User: How does a small binder hold a largely hydrophobic helical patch with acidic residues at its edges? The target is a nuclear transport factor 2 family protein from Mycobacteriales.

Target: MGTQGAASGRHPFQCAIEAKDFDALARSLREDVVFYAPIRFQPFQGPDQALGAMALAAPAFAFQPGFRYTRSFRGGQSLALFFEAQLQGKSLEGVDLLVVDDQDKVAELRVMMRPFTALCDLVSVTGAMLESARSSPSEPREASKVALFRASQGEMFTSLSNRRSQLLEVVD

Starting 72-residue minibinder: DSSIIFEELKAAVKQLARSKNEEELKKNYPKAREILKEALKKNPGVSETKIRVVLAAFDIIYETYLESFKQQ

Folding the sequences together gives this model.
């Protein structure tokens, strides 16, 4: 009974995150890496953008004392690194999905997280940084990118909810 | 170290946050960016990689502000 990736141990990306070491993290990434963050659809291109985005998010949970990688799975050039963490004292879990090249450099990073409230909290923490830096309490608030993202998701959700209600009404 | 990097980033972001429109934002951005870069360089524990990472984080924030003004 062979085990896929059984002897791989910890990928350099994983080690760098655990060590909070941006130099090691940078060395683990391909020059053309693509990073799909959990709260933004559009990816970050290249190591500087990917690392910058991680630096904005990492203090919220990845660099907190409760963060740890748990299980890992590898199939070919795909690697899944499951993790547990806390954000503002609430438990969360997720997965770093890596595609690596022949030199084991990360070509693609995709991060998924649960529960839904953890994603909301991550949006709030990153958005609060942007919102608090943007306006004083006395100024009328303009929509931030985070608020616009929430509004677009809320509008879509409301639209689906309205269609469901119409369908139920018709059937009755 | 980690805390000094994020304190310098927050200070630079505050300079962007004073912008009331797209024109002011574009004017403030290169000034705030240069000040941030120089402040990070003065800290001996901050590697060149960390400087580039923090500047990239600042640029992401700048683009977020820029997009918010364009959608008004």
């Amino acid at each position: 009974m062979g085990t896929q990736g059984a002897a791989s141990g910890r990928h350099p990306f994983q080690c760098a995150i655990e060590a909070k070491d941006f130099d090691a993290l940078a060395r683990s990434l391909r020059e053309d890496v693509v990073f799909y963050a959990p709260i933004r659809f559009q990816p970050f291109q290249g190591p500087d953008q990917a690392l910058g985005a991680m630096a904005l998010a990492a203090p919220a949970f990845a660099f907190q004392p409760g963060f740890r990688y748990t299980r890992s799975f590898r199939g070919g050039q795909s690697l899944a690194l499951f993790f547990e963490a806390q954000l503002q004292g609430k438990s969360l879990e997720g997965v770093d999905l890596l595609v690596v090249d022949d030199q084991d450099k990360v070509a693609e990073l995709r991060v998924m997280m649960r529960p839904f409230t953890a994603l909301c909290d991550l949006v709030s923490v990153t958005g609060a940084m942007l919102e608090s830096a943007r306006s004083s309490p006395s100024e009328p608030r303009e929509a931030s990118k985070v608020a616009l993202f929430r509004a677009s998701q809320g509008e879509m959700f409301t639209s689906l909810s309205n269609r469901r209600s119409q369908l139920l009404e018709v059937v009755d | 170290d980690s805390s000094i990097i994020f304190e310098e980033l927050k200070a630079a972001v505050k300079q962007l946050a004073r912008s009331k429109n797209e024109e002011e934002l574009k004017k403030n951005y290169p000034k705030a960016r240069e000040i941030l870069k120089e402040a990070l360089k003065k800290n001996p524990g901050v590697s060149e990689t960390k400087i580039r990472v923090v500047l990239a984080a600042f640029d992401i924030i700048y683009e977020t502000y820029l997009e918010s003004f364009k959608q008004q």

Model: It pairs nonpolar packing with polar contacts at the rim. Binder Phe6, Val53, Ala57 and Ile60 cover the patch, while its Arg52 forms a salt bridge with target Asp48 and its Ser47 hydrogen-bonds to target Asp23. All structures and outcomes here are computed predictions, untested by experiment.

User: Is the binder design Arg52Asp/Ile61Gln/Phe69Gln expected to increase affinity?

Model: No, a large decrease is expected, with no reliable pose. In helix 3, Asp52 puts like charge beside target Asp48, and polar Gln61 replaces packing against target Leu56 and Leu130. Either could hurt; binder Phe69 has no steady contact to lose.

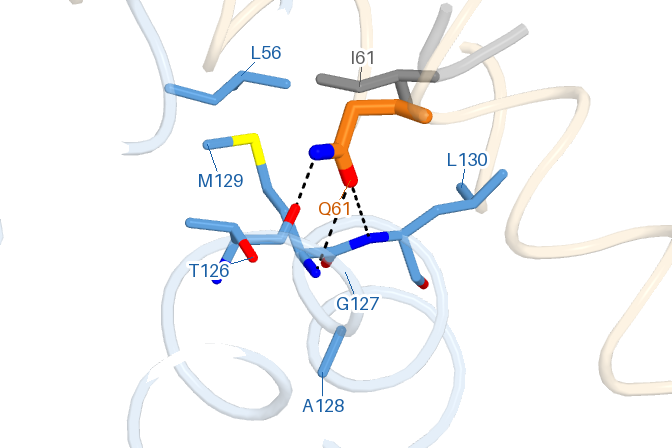
Ile61Gln near target Leu56 and Leu130, with the old side chain gray, the new one orange and target residues blue. Throughout, dashed lines are the polar contacts of just the one model drawn; a bond that most other predictions lack is treated as absent in the text.

User: Where does Phe69Gly/Gln71Leu stand relative to the running best?

Model: About level in predicted binding, so the starting design stays. The pose shifts, but neither helix 3 position steadily touches the target before or after, which probably explains the tolerance.

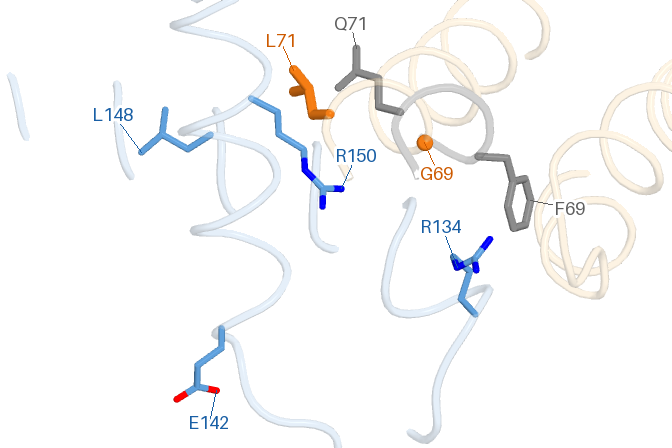
Phe69Gly/Gln71Leu with target Arg134, Glu142, Leu148 and Arg150.

User: Tighter or looser predicted binding after Ala17Arg/Glu67Lys?

Model: Neither, really, so neither replacement is kept. In helix 1, Arg17 still meets target Ala133 and trades packing against target Arg134 for a hydrogen bond to target Ser132, perhaps an even exchange. Binder position 67 stays unengaged.

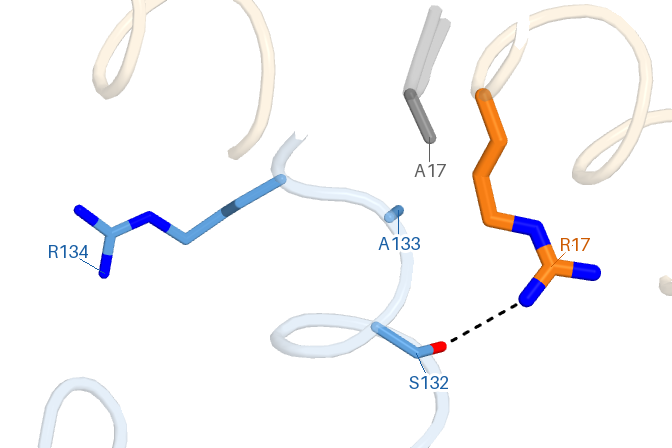
Ala17Arg with target Ser132, Ala133 and Arg134.

User: Would Arg18Lys/Ala57Gly/Tyr65Leu strengthen the binder's grip?

Model: No, the modelled grip weakens greatly. Lacking a methyl group, Gly57 only grazes target Gly52 and Leu56, and may destabilize helix 3. Leu65 loses tyrosine's hydrogen bond to the target Leu130 backbone and most of its contact with target Arg134. Binder position 18 has no lasting partner either way.

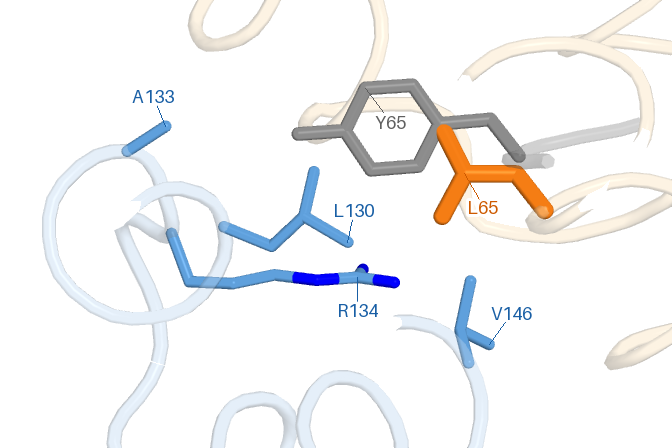
Tyr65Leu with target Leu130, Ala133 and Arg134.

User: What's the binding verdict on Arg52Tyr/Ser68Gln?

Model: Unfavorable: much weaker predicted binding, and an uncertain pose. Neutral tyrosine cannot form the salt bridge to target Asp48. That seems the likelier cause, since binder Ser68 only brushes target Arg134.

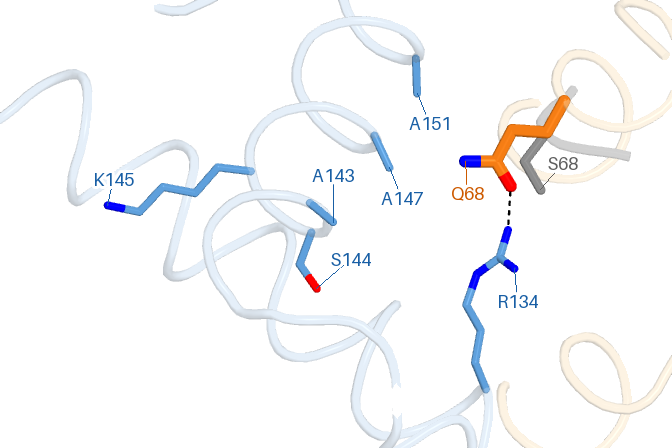
Ser68Gln with target Arg134, Ser144 and Lys145.

User: Does Ile61Ala/Glu67His strengthen binding?

Model: Yes, predicted binding strengthens, and this becomes the running best. Ala61 gives up packing against target Leu56 and Leu130, while His67 just reaches target Thr158, so the local contacts don't explain the gain. The pose shifts and brings binder Ile5 against target Phe22, suggesting that the helices may settle better.

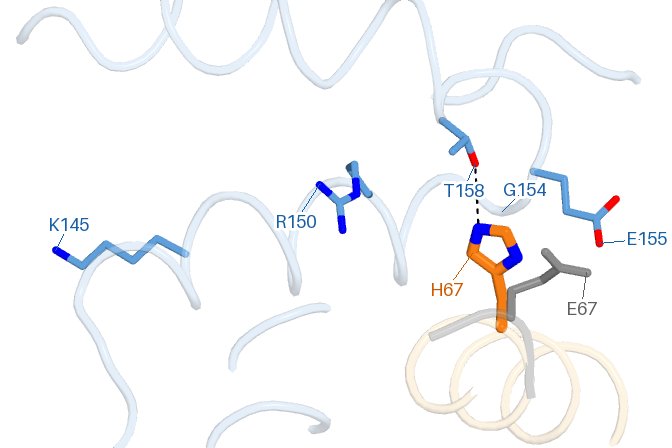
Glu67His with target Gly154, Glu155 and Thr158.

User: Is Ile60Leu/Thr64Met/Ser68Ile expected to increase affinity?

Model: No, a decrease is expected. Leu60 keeps target Phe44, Ala53 and Leu56 but loses target Gly52, so isoleucine's branching may fit better. Met64 still meets target Leu130. New contacts, from binder Ile68 to target Ala151 and binder Tyr65 to the target Leu130 backbone, apparently fail to compensate.

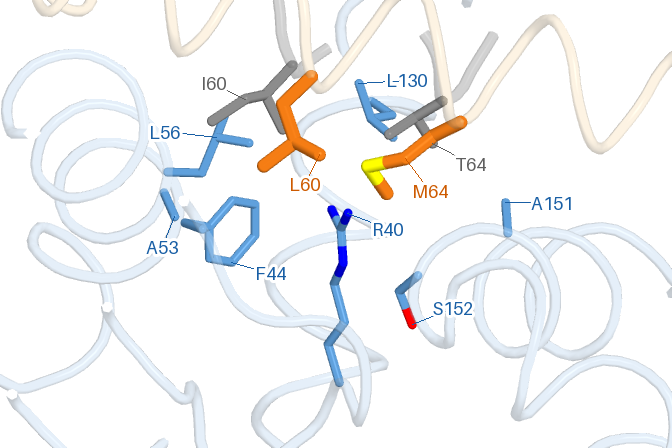
Ile60Leu/Thr64Met with target Phe44, Ala53, Leu56 and Leu130.

User: Where does Phe6Glu/Leu9Tyr/Lys20Glu stand against the running best?

Model: Far behind in predicted binding, with no dependable pose. Phe6 in helix 1 lies against target Phe22, Ala55, Pro59 and Phe63, where burying a charge is probably costly. Tyr9 adds bulk where leucine skims target Leu56, while the binder's loop residue Lys20 has no steady partner.

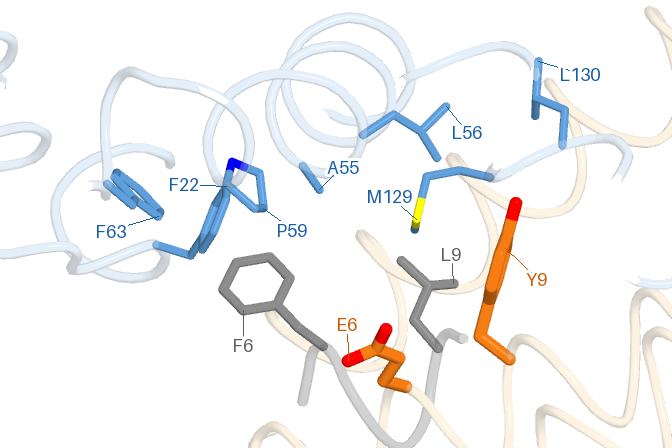
Phe6Glu/Leu9Tyr with target Phe22, Ala55, Leu56, Pro59 and Phe63.

User: Tighter or looser after Ala17Met/Ala56Gly/Tyr65Met?

Model: Much looser, as modelled, and the new contacts cannot be placed. In the running best, these positions rest against target Ala133, Asp48 and Leu130, respectively. Glycine may loosen helix 3, but either methionine could also contribute.

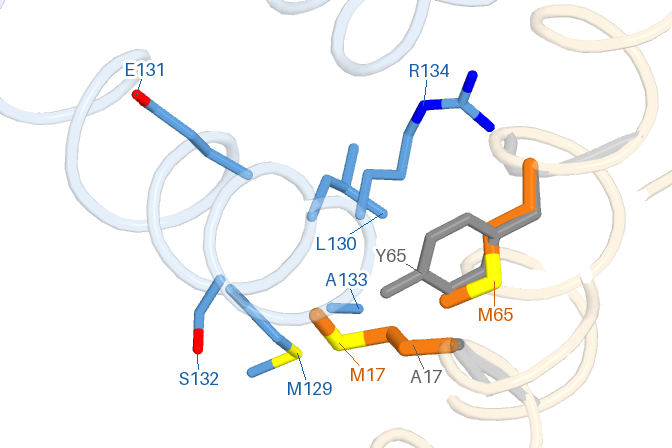
Ala17Met/Tyr65Met laid onto the earlier pose, with target Leu130 and Ala133.

User: Would Ile5His/Ser47Asp strengthen the grip?

Model: No, the predicted grip is far weaker, and no clear pose emerges. The binder's loop residue Ser47 hydrogen-bonds to target Asp23, which aspartate would probably repel. His5 also offers target Phe22 a more polar partner than isoleucine.

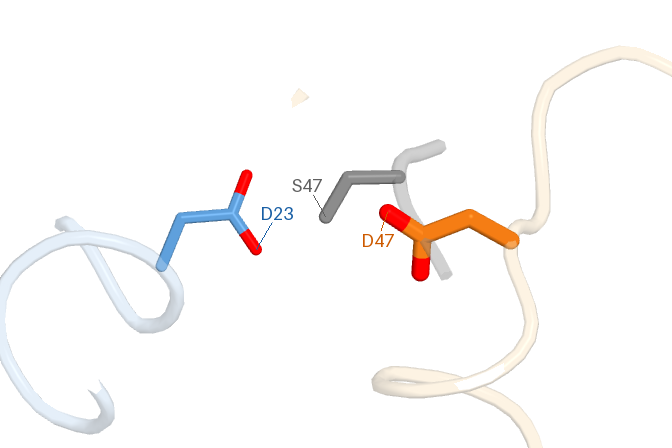
Ser47Asp with target Asp23.

User: What's the verdict on Phe6Tyr/Ala17Val/Arg52Ile?

Model: Unfavorable: computed binding is much weaker, without a trustworthy pose. Ile52 removes the charge that pairs with target Asp48, Tyr6 brings a hydroxyl to a nonpolar patch, and Val17 adds branching beside target Ala133. Their effects cannot be separated.

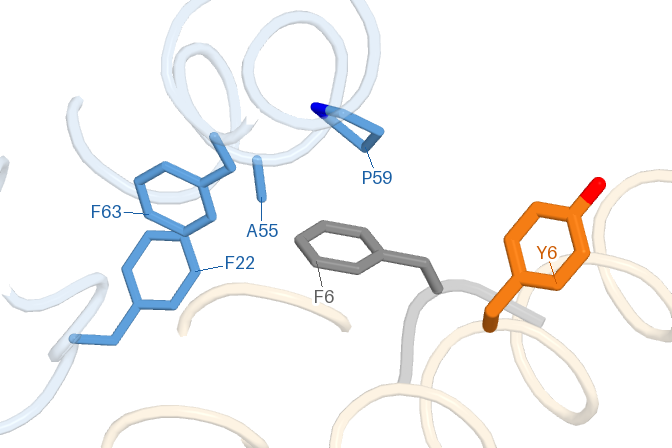
Phe6Tyr laid onto the earlier pose, with target Phe22, Ala55, Pro59 and Phe63.

User: Does Phe6Asp/Arg52Tyr/Ile60Ser strengthen binding?

Model: No, predicted binding gets far weaker, and the pose is unresolved. Small polar side chains replace the hydrophobic ones covering target Phe22 and Phe44, and tyrosine cannot keep the salt bridge to target Asp48. All three plausibly contribute.

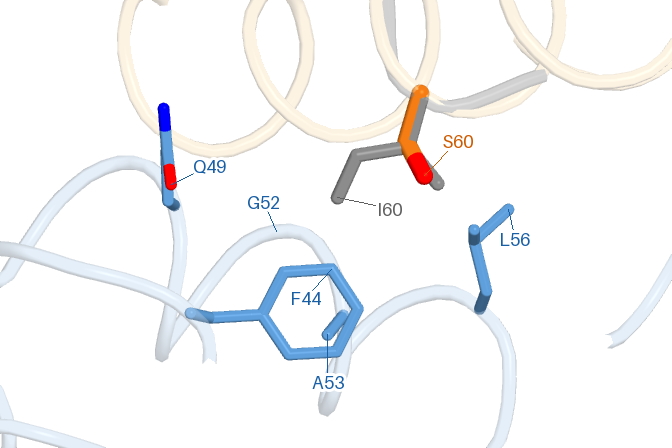
Ile60Ser laid onto the earlier pose, with target Phe44, Gly52, Ala53 and Leu56.

User: Is Phe6Leu/Ala17Pro/Val53Ile expected to increase affinity?

Model: No, a decrease is expected. Of phenylalanine's four partners, Leu6 keeps only target Pro59, and binder Thr49 loses its hydrogen bond to target Asp23. Ile53 retains target Phe22 and Leu51. Pro17 still meets target Ala133, but lacks a backbone NH and may distort helix 1.

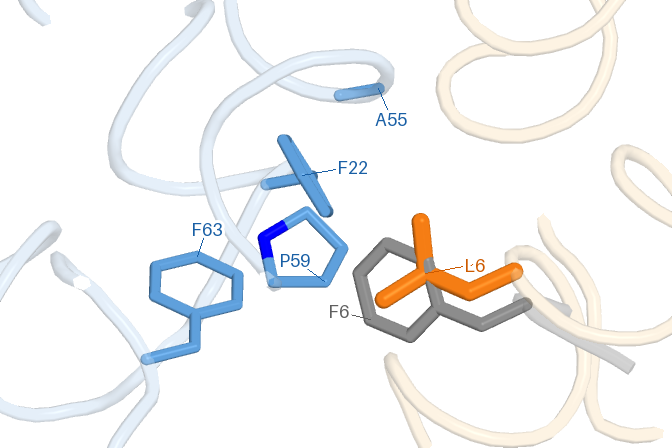
Phe6Leu with target Phe22, Ala55, Pro59 and Phe63.

User: Where does Ala56Leu/Thr64Gln/His67Lys stand?

Model: Far behind the running best in predicted binding, with no convincing pose. Binder Ala56 sits against target Asp48, where leucine may be too large. Gln64 puts a longer polar group by target Leu130, while Lys67 replaces only a glancing contact with target Thr158.

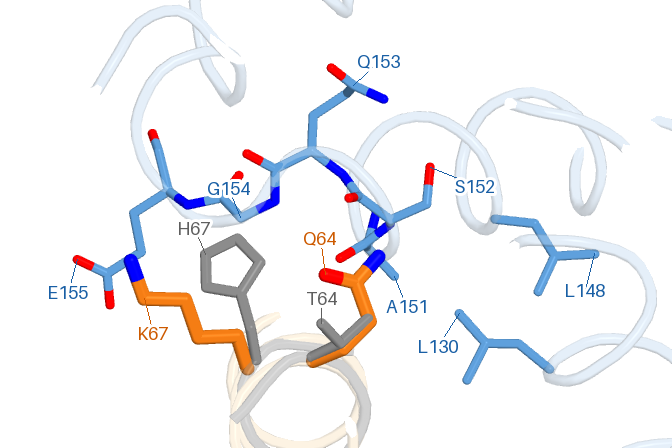
Thr64Gln/His67Lys laid onto the earlier pose, with target Leu130, Ala151 and Glu155.

User: Tighter or looser after Glu8Leu/Val53Ile/Thr64Ala?

Model: Tighter, by prediction, and all three join the running best. Ile53 offers an extra carbon to target Phe22 and Leu51, and binder position 64, now smaller, moves from target Leu130 to Met129 as the pose shifts. Closer nonpolar packing may outweigh the lost hydrogen bond between binder Thr49 and target Asp23. Binder position 8 stays off the interface, though leucine could favor its helix.

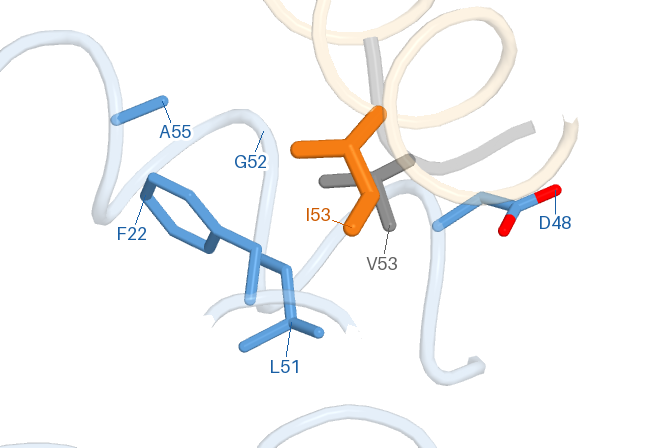
Val53Ile with target Phe22 and Leu51.

User: Would Ala56Gly/Glu63Asp strengthen the grip?

Model: No, the modelled grip weakens greatly, and the binder adopts a different pose. Gly56 only skims target Asp48, Gln49 and Gly52, whereas alanine rests against that aspartate. Previously unengaged binder position 63 gains a salt bridge to target Arg40, but lost packing and helix stability may matter more.

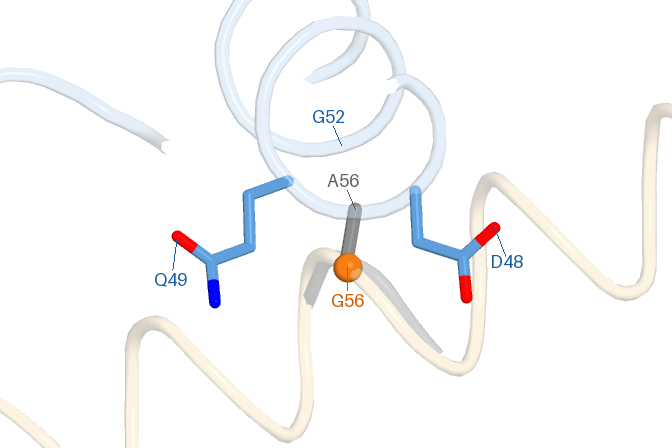
Ala56Gly with target Asp48, Gln49 and Gly52, the old binder laid onto the new pose.

User: What's the verdict on Ile5Met/Phe6Leu/Gln71Asn?

Model: Favorable: stronger predicted binding, so all three carry forward. Met5 keeps target Phe22, Leu6 keeps target Ala55 and Phe63, and binder position 71 remains free. In the shifted pose, binder Ser2 meets target Phe22 and hydrogen-bonds to the target Lys20 backbone, while binder Leu9 gains target Ala55. Broader contact along helix 1 may repay the loss of the ring. Phe6Leu also appears in a losing design, so its value probably depends on the accompanying replacements.

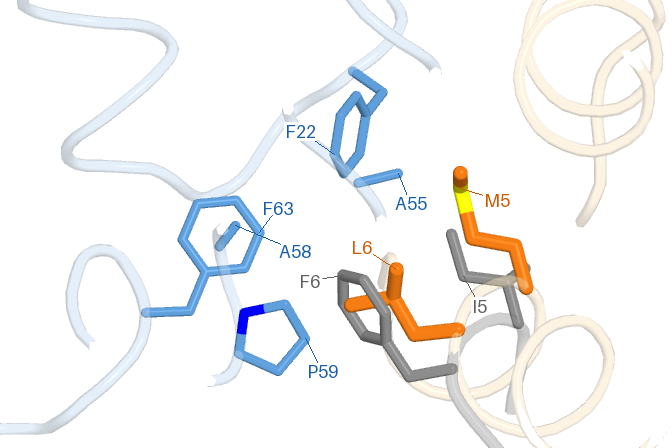
Ile5Met/Phe6Leu with target Phe22, Ala55, Pro59 and Phe63.

User: Does Leu9Thr/Ala57Val/Tyr65Gln strengthen binding?

Model: No, predicted binding gets much weaker. Thr9 loses target Ala55 and Leu56. Val57 still meets target Gly52 and Leu56, but its bulk may displace the binder, whose Ser2 and Met5 lose their contacts. Binder position 65 stays unengaged. Gains from binder Val13 to target Ala133 and binder Thr49 to target Asp23 apparently fall short.

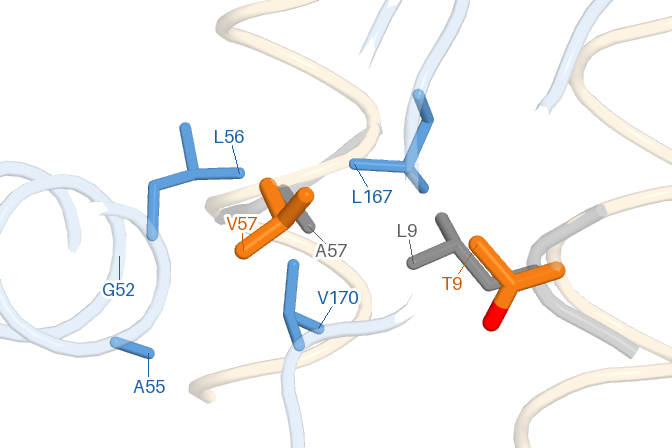
Leu9Thr/Ala57Val with target Gly52, Ala55 and Leu56, the old binder laid onto the new pose.

User: Which design is best overall, and what does this target want?

Model: The best carries Ile5Met/Phe6Leu/Glu8Leu/Val53Ile/Ile61Ala/Thr64Ala/Glu67His/Gln71Asn. It is predicted to bind far better than the start, with a confidently modelled interface.

Its sequence: DSSIMLELLKAAVKQLARSKNEEELKKNYPKAREILKEALKKNPGVSETKIRIVLAAFDIAYEAYLHSFKNQ

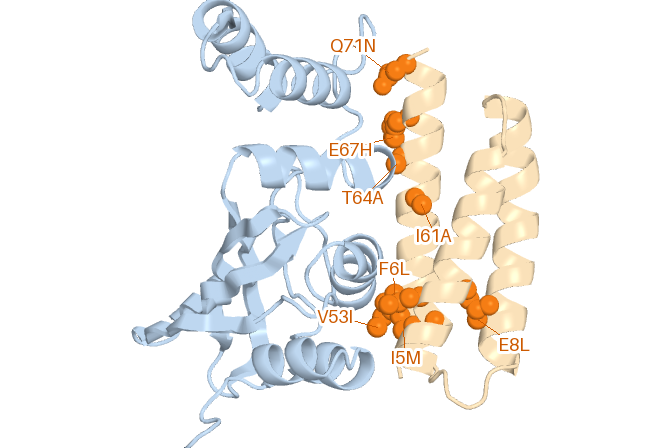
The whole final complex, with the target pale blue, the binder pale orange and side chains that differ from the start as orange spheres.

The replacements come in groups, so individual roles are inferred. The predictions favor hydrophobic side chains at binder positions 5, 6 and 9, covering target Phe22, Ala55, Leu56 and Phe63. They also favor binder Ile53 against target Phe22 and Leu51, and binder Ile60 against target Phe44 and Leu56. Alanine suits binder positions 56 and 57, close to the target helix, and 61 and 64, beside target Met129. At the acidic rim, binder Arg52 pairs with target Asp48, while binder Ser47 and Lys50 engage target Asp23.

The predictions argue against acidic residues facing those aspartates, losing Arg52, polar groups on the hydrophobic patch, and either glycine or added bulk at binder positions 56 and 57.